# Designing a minibinder against ATP synthase subunit delta

A loop phenylalanine is the most distinctive residue at this site on ATP synthase subunit delta from Bacillaceae. Near it lie a glycine-rich stretch, short strands and helices that mix leucines with polar residues.

Target: MMVAKRYAKAMFELALEQGRLDEIAADLTLIRDSIDQHAPWREWLANPQVSAQDKQSAVRQLYGEKVSPEVLHLLLILLKNRRALLISQVVRSYLDMVDEYKGVVHAHVSSAFPLTETEEEHLAASLKELTGKTEVVLHKETDPELIGGVLVRIGDRLYDGSVRGLLQRMEKQLVTA

Starting 67-residue minibinder: SSAGRKLTPAENRLGIVVMAILMSLMAKYTEKLKRAGASKGKVREAESNFYGFERMKQSYERQLAAY

The structures and all effects on binding described here came from computation, not experiment. The binder had two helices, with the first making most of the contacts. Every mutation was in the binder, and each candidate was built from and compared with the current lead, initially the starting design.

## Candidate 1: L25->Y, Y60->V

L25, in the first helix, lay against the target's S111, F113 and G148, while Y60, in the second, had no stable contact. The pair was predicted to destabilize the complex. No reliable binding mode emerged. Tyrosine may have been too bulky beside the target's loops, though Y60->V could also have contributed.

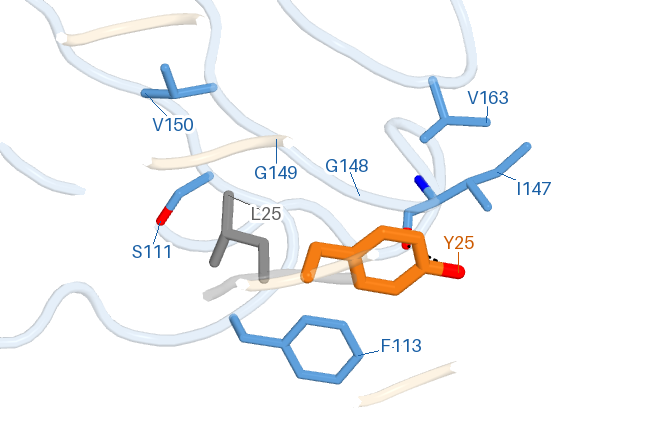
L25->Y near the target's S111, F113 and G148, with the old side chain gray, the new one orange and target residues blue. In every panel, a dashed line is a polar contact in that particular model; the text counts only contacts that most of the models share.

## Candidate 2: L22->E, Y29->D

Both sites were in the first helix, where L22 touched the target's G149, V150 and G161, and Y29 touched I147. This candidate was predicted to bind more weakly. Its placement was uncertain, plausibly because carboxylates are costly to bury against nonpolar surfaces.

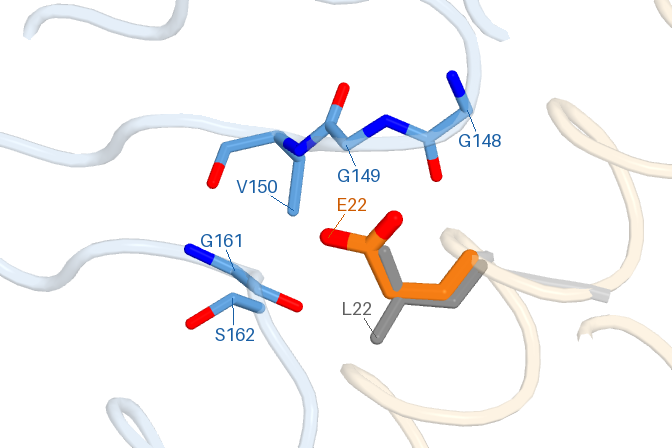
L22->E, overlaid on the earlier design's pose, near the target's G149, V150 and G161.

## Candidate 3: L25->Y, M56->D

Tyrosine again replaced the leucine facing the target's S111, F113 and G148, this time alongside a mutation at M56, which had no regular contact from the second helix. The result was a predicted loss, with no dependable pose. Recurring with a different partner made Y25 more suspect, without isolating it.

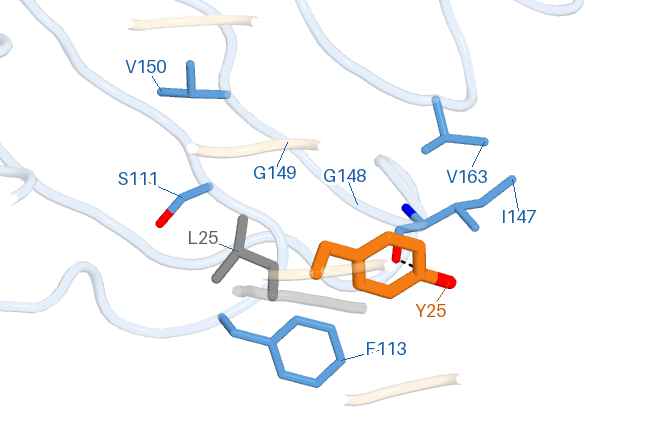
L25->Y among the target's S111, F113, G148 and V150.

## Candidate 4: G4->K, V18->I

G4 sat in the binder's opening loop without a lasting contact, and V18, in the first helix, grazed the target's V150. The mutations were expected to reduce affinity. The binder could not be placed reliably, and the original contacts did little to explain why.

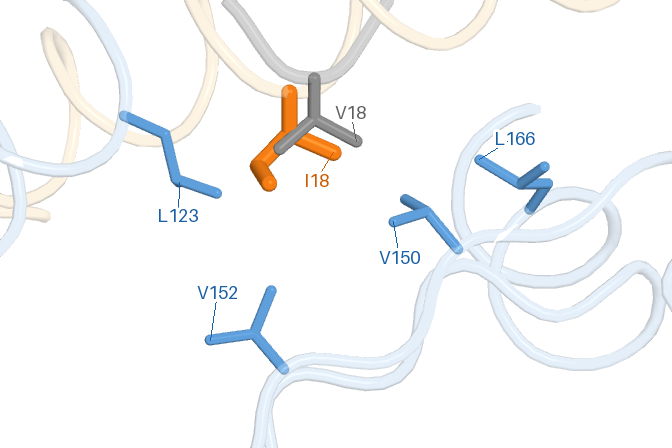
V18->I near the target's L123, V150 and V152.

## Candidate 5: L25->A, K32->L

L25 covered the target's S111, F113 and G148, and K32, farther along the helix, just reached F113. Together the mutations were predicted to be harmful, and the pose was unresolved. Alanine may have underfilled a space that tyrosine crowded, although every L25 mutation came with another change.

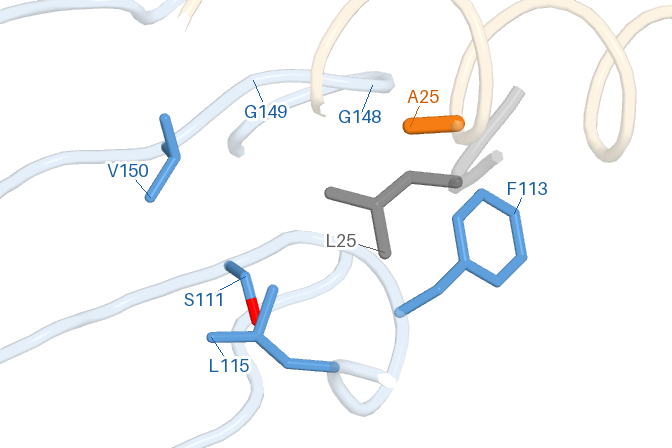
L25->A beside the target's S111, F113 and G148.

## Candidate 6: F53->Y, S59->L

In the second helix, F53 rested on the target's V163, while S59 had no consistent contact. This candidate was predicted to bind much more tightly and became the current lead.

Neither new side chain held a steady contact, but the binder's L14 gained the target's L127, and L25 gained L115. The benefit may have been indirect, through better seating of the first helix, and could not be assigned to either mutation alone.

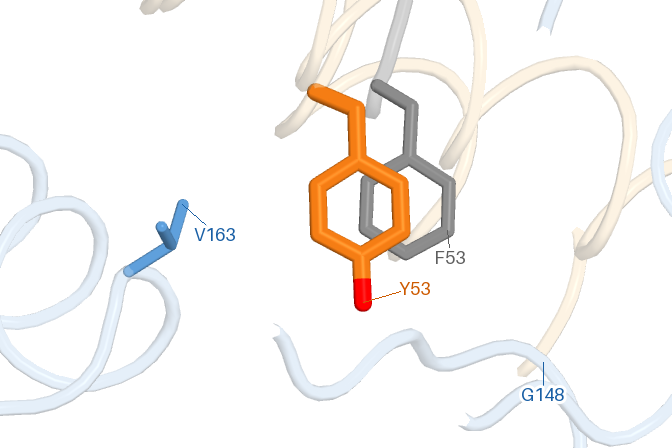
F53->Y near the target's G148 and V163.

## Candidate 7: R5->K, S24->L

R5, in the opening loop, had no persistent contact, whereas S24, in the first helix, hydrogen-bonded to the target's E119. A large predicted loss followed, and no clear pose was found. Leucine cannot donate a side-chain hydrogen bond, so it may have left E119 poorly satisfied.

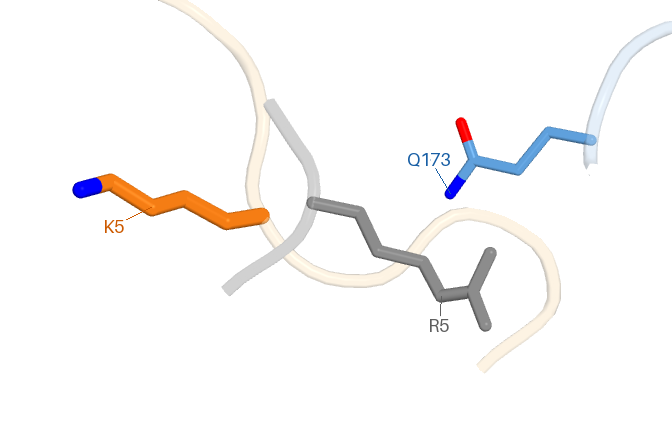
R5->K, overlaid on the earlier design's pose, with the target's Q173.

## Candidate 8: R5->S, M56->F, Y60->W

In the current lead, M56 lay against the target's M170, Y60 brushed L166, and R5 had no firm contact. The combination was predicted to destabilize the complex severely. With no trustworthy pose, crowding of the target helix by larger rings was only a possibility.

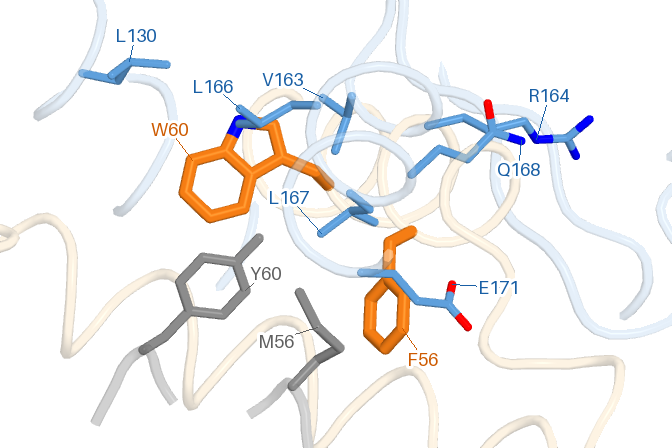
M56->F and Y60->W, overlaid on the earlier design's pose, near the target's V163, L166 and L167.

## Candidate 9: V17->T, M56->V

V17, in the first helix, touched the target's H122 and L123, and M56 touched M170. These mutations were expected to reduce affinity sharply.

T17 kept both neighbors and added a hydrogen bond to the target's S126, while V56 lost hold of M170. The new bond may not have repaid the cost of burying a hydroxyl, or valine may have lacked methionine's reach.

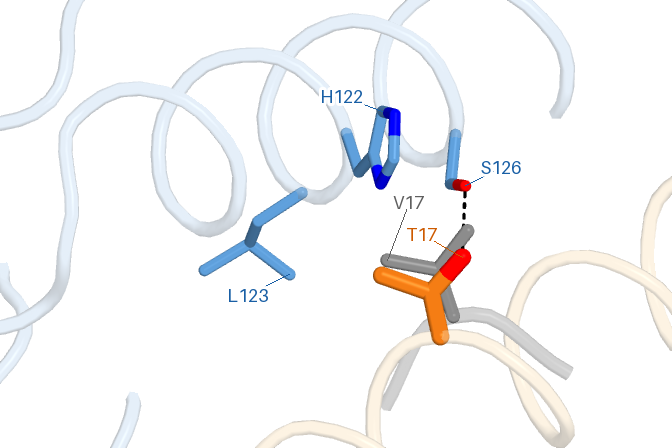
V17->T against the target's H122, L123 and S126.

## Candidate 10: T30->I, L59->K

Neither T30, in the first helix, nor L59, in the second, had a stable target contact. The candidate was predicted to bind more weakly.

The replacements formed none either. The binder's L14 gained a backbone hydrogen bond to the target's S126, but K32 lost F113, hinting at an indirect effect on packing.

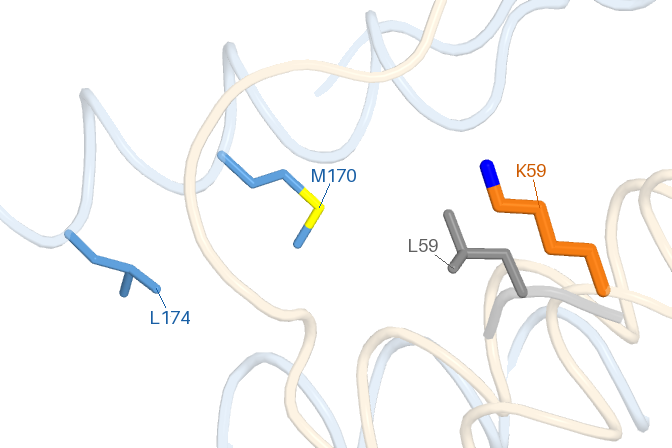
L59->K near the target's M170 and L174.

## Candidate 11: S24->R, M56->R, L59->V

S24 hydrogen-bonded to the target's E119, M56 met M170, and L59 had no regular partner. The set was predicted to be harmful.

R24 formed a salt bridge with E119, touched T116 and hydrogen-bonded to the backbone of P114. However, the binder shifted, R56 and V59 had no steady contacts, L25 lost the target's L115, and Y29 lost F113. The lost nonpolar packing probably outweighed the polar gains.

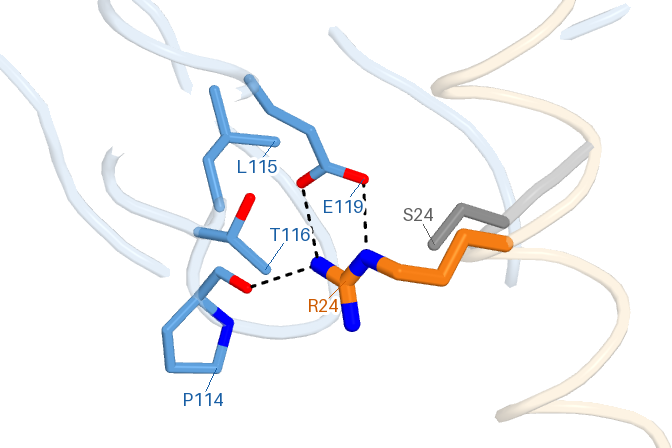
S24->R beside the target's P114, T116 and E119.

## Candidate 12: R55->K, Y60->K

In the second helix, R55 had no lasting contact and Y60 only skimmed the target's L166. The two lysines brought a large predicted loss and left the pose undetermined. Such sparse contacts did not explain it, though Y60 may have supported the binder's own fold.

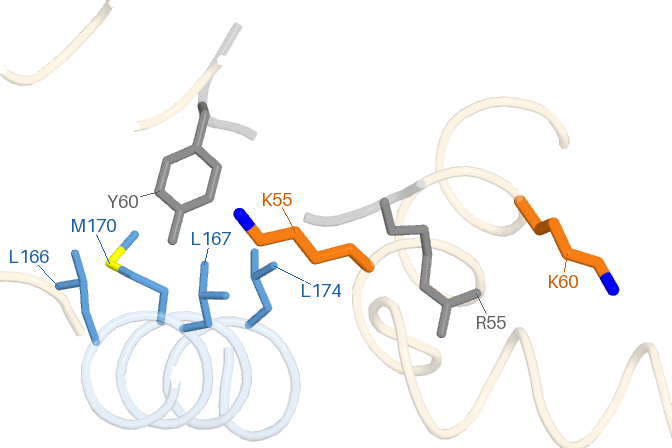
R55->K and Y60->K, overlaid on the earlier design's pose, near the target's L166, L167 and M170.

## Candidate 13: R5->L, V17->W

R5 had no consistent contact, while V17 nestled against the target's H122 and L123. This candidate was predicted to bind far more weakly, with no credible placement. Tryptophan was probably too large to fit between the helices. Still, every candidate that altered R5 had a large predicted loss, so the loop could not be ruled out.

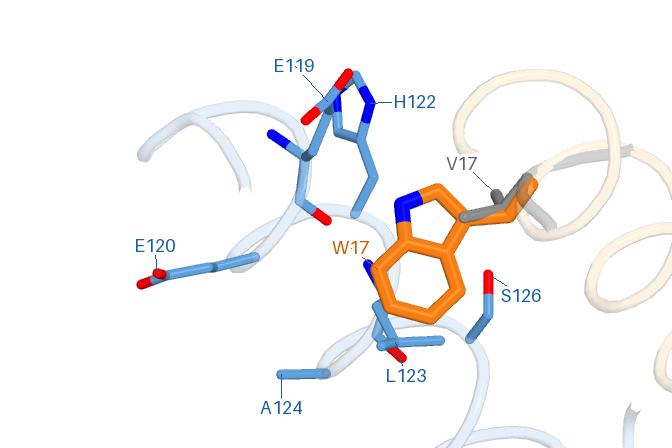
V17->W, overlaid on the earlier design's pose, near the target's H122, L123 and S126.

## Candidate 14: G4->R, L22->A

G4 had no stable contact, and L22 sat on the target's G149 and V150. The pair was expected to enhance affinity and was carried forward into the current lead.

R4 found no steady partner, and A22 only lightly touched the target's G148, V150 and G161. The binder shifted so that its L14 reached Y159 and its I21 reached L115 and V150, although L25 lost L115. A small, uncharged residue at 22 may have let the helix settle closer, but its effect was not separated from that of R4.

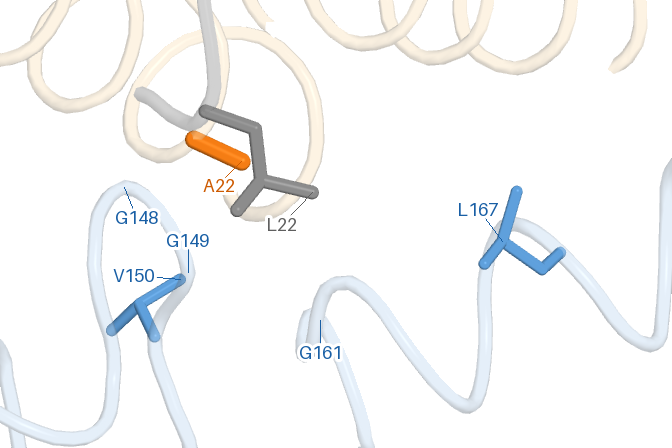
L22->A facing the target's G148, V150 and G161.

## Candidate 15: S1->M, N12->L, G15->K

S1, in the opening loop, and N12 and G15, in the first helix, all lacked lasting target contacts. The mutations were predicted to stabilize the complex, making this candidate the current lead.

The new residues also stayed out of steady contact. Elsewhere, the binder's L59 gained the target's Q173 and I21 lost L123. That exchange explained little, but leucine and lysine favor helices more than asparagine and glycine do, which may have helped.

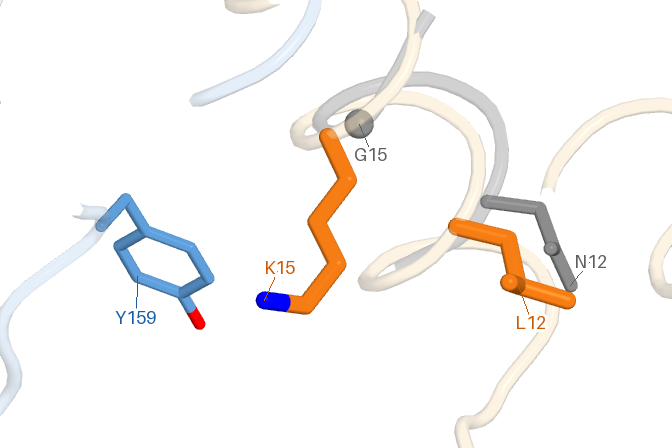
N12->L and G15->K near the target's Y159.

## Candidate 16: Y29->N, L59->F

Y29 lay against the target's F113 and I147, and L59 against Q173. The mutations were predicted to be harmless but no improvement, so the current lead was kept. N29 and F59 retained the same partners, suggesting some latitude in side-chain size at these positions.

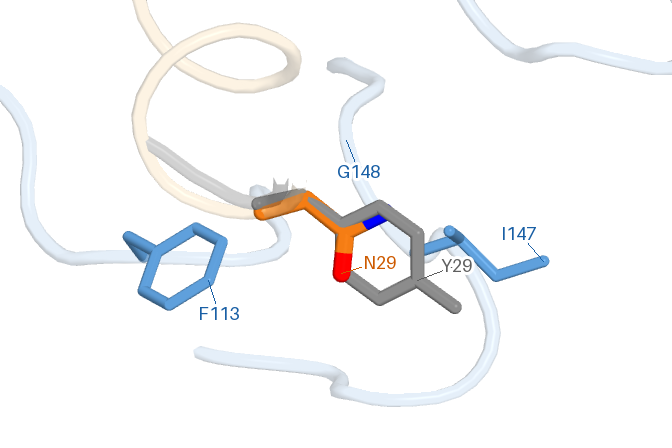
Y29->N beside the target's F113, I147 and G148.

## What this target wants from a binder

Candidate 15 was the best overall and was predicted to bind much more tightly than the start. It carried S1->M, G4->R, N12->L, G15->K, L22->A, F53->Y and S59->L.

Final sequence: MSARRKLTPAELRLKIVVMAIAMSLMAKYTEKLKRAGASKGKVREAESNFYGYERMKQLYERQLAAY

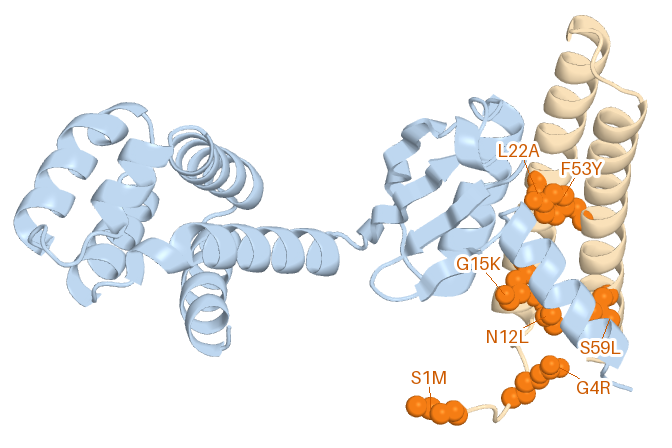
The final complex, with the target pale blue, the binder pale orange and side chains that differ from the start as orange spheres.

The predictions favored a nonpolar stripe of modest side chains on the binder's first helix. In the confidently modelled final complex, L14 met the target's S126, L127 and Y159, V17 met H122 and L123, I21 met E119 and V150, and L25 met F113, L115 and G148. Alanine suited position 22, facing the glycine-rich stretch. The binder's K28, Y29 and K32 gathered around F113, while R13 formed a salt bridge with the target's E129 and S24 hydrogen-bonded to E119.

On the second helix, the favored residues were tyrosine at 53, whose hydrogen bonds to the backbone of the target's G161, S162 and V163 appeared in the final model, and flexible methionine at 56, along L166, R169, M170 and Q173. Leucine or phenylalanine at 59 could reach Q173.

The predictions disfavored candidates with a polar or bulky residue at 17, tyrosine or alanine at 25, acids at 22 and 29, or replacements for R5, S24, M56 or Y60. Those mutations always came in combination, so each warning is tentative. Overall, the predictions favored preserving nonpolar packing over trading it for extra hydrogen bonds or salt bridges.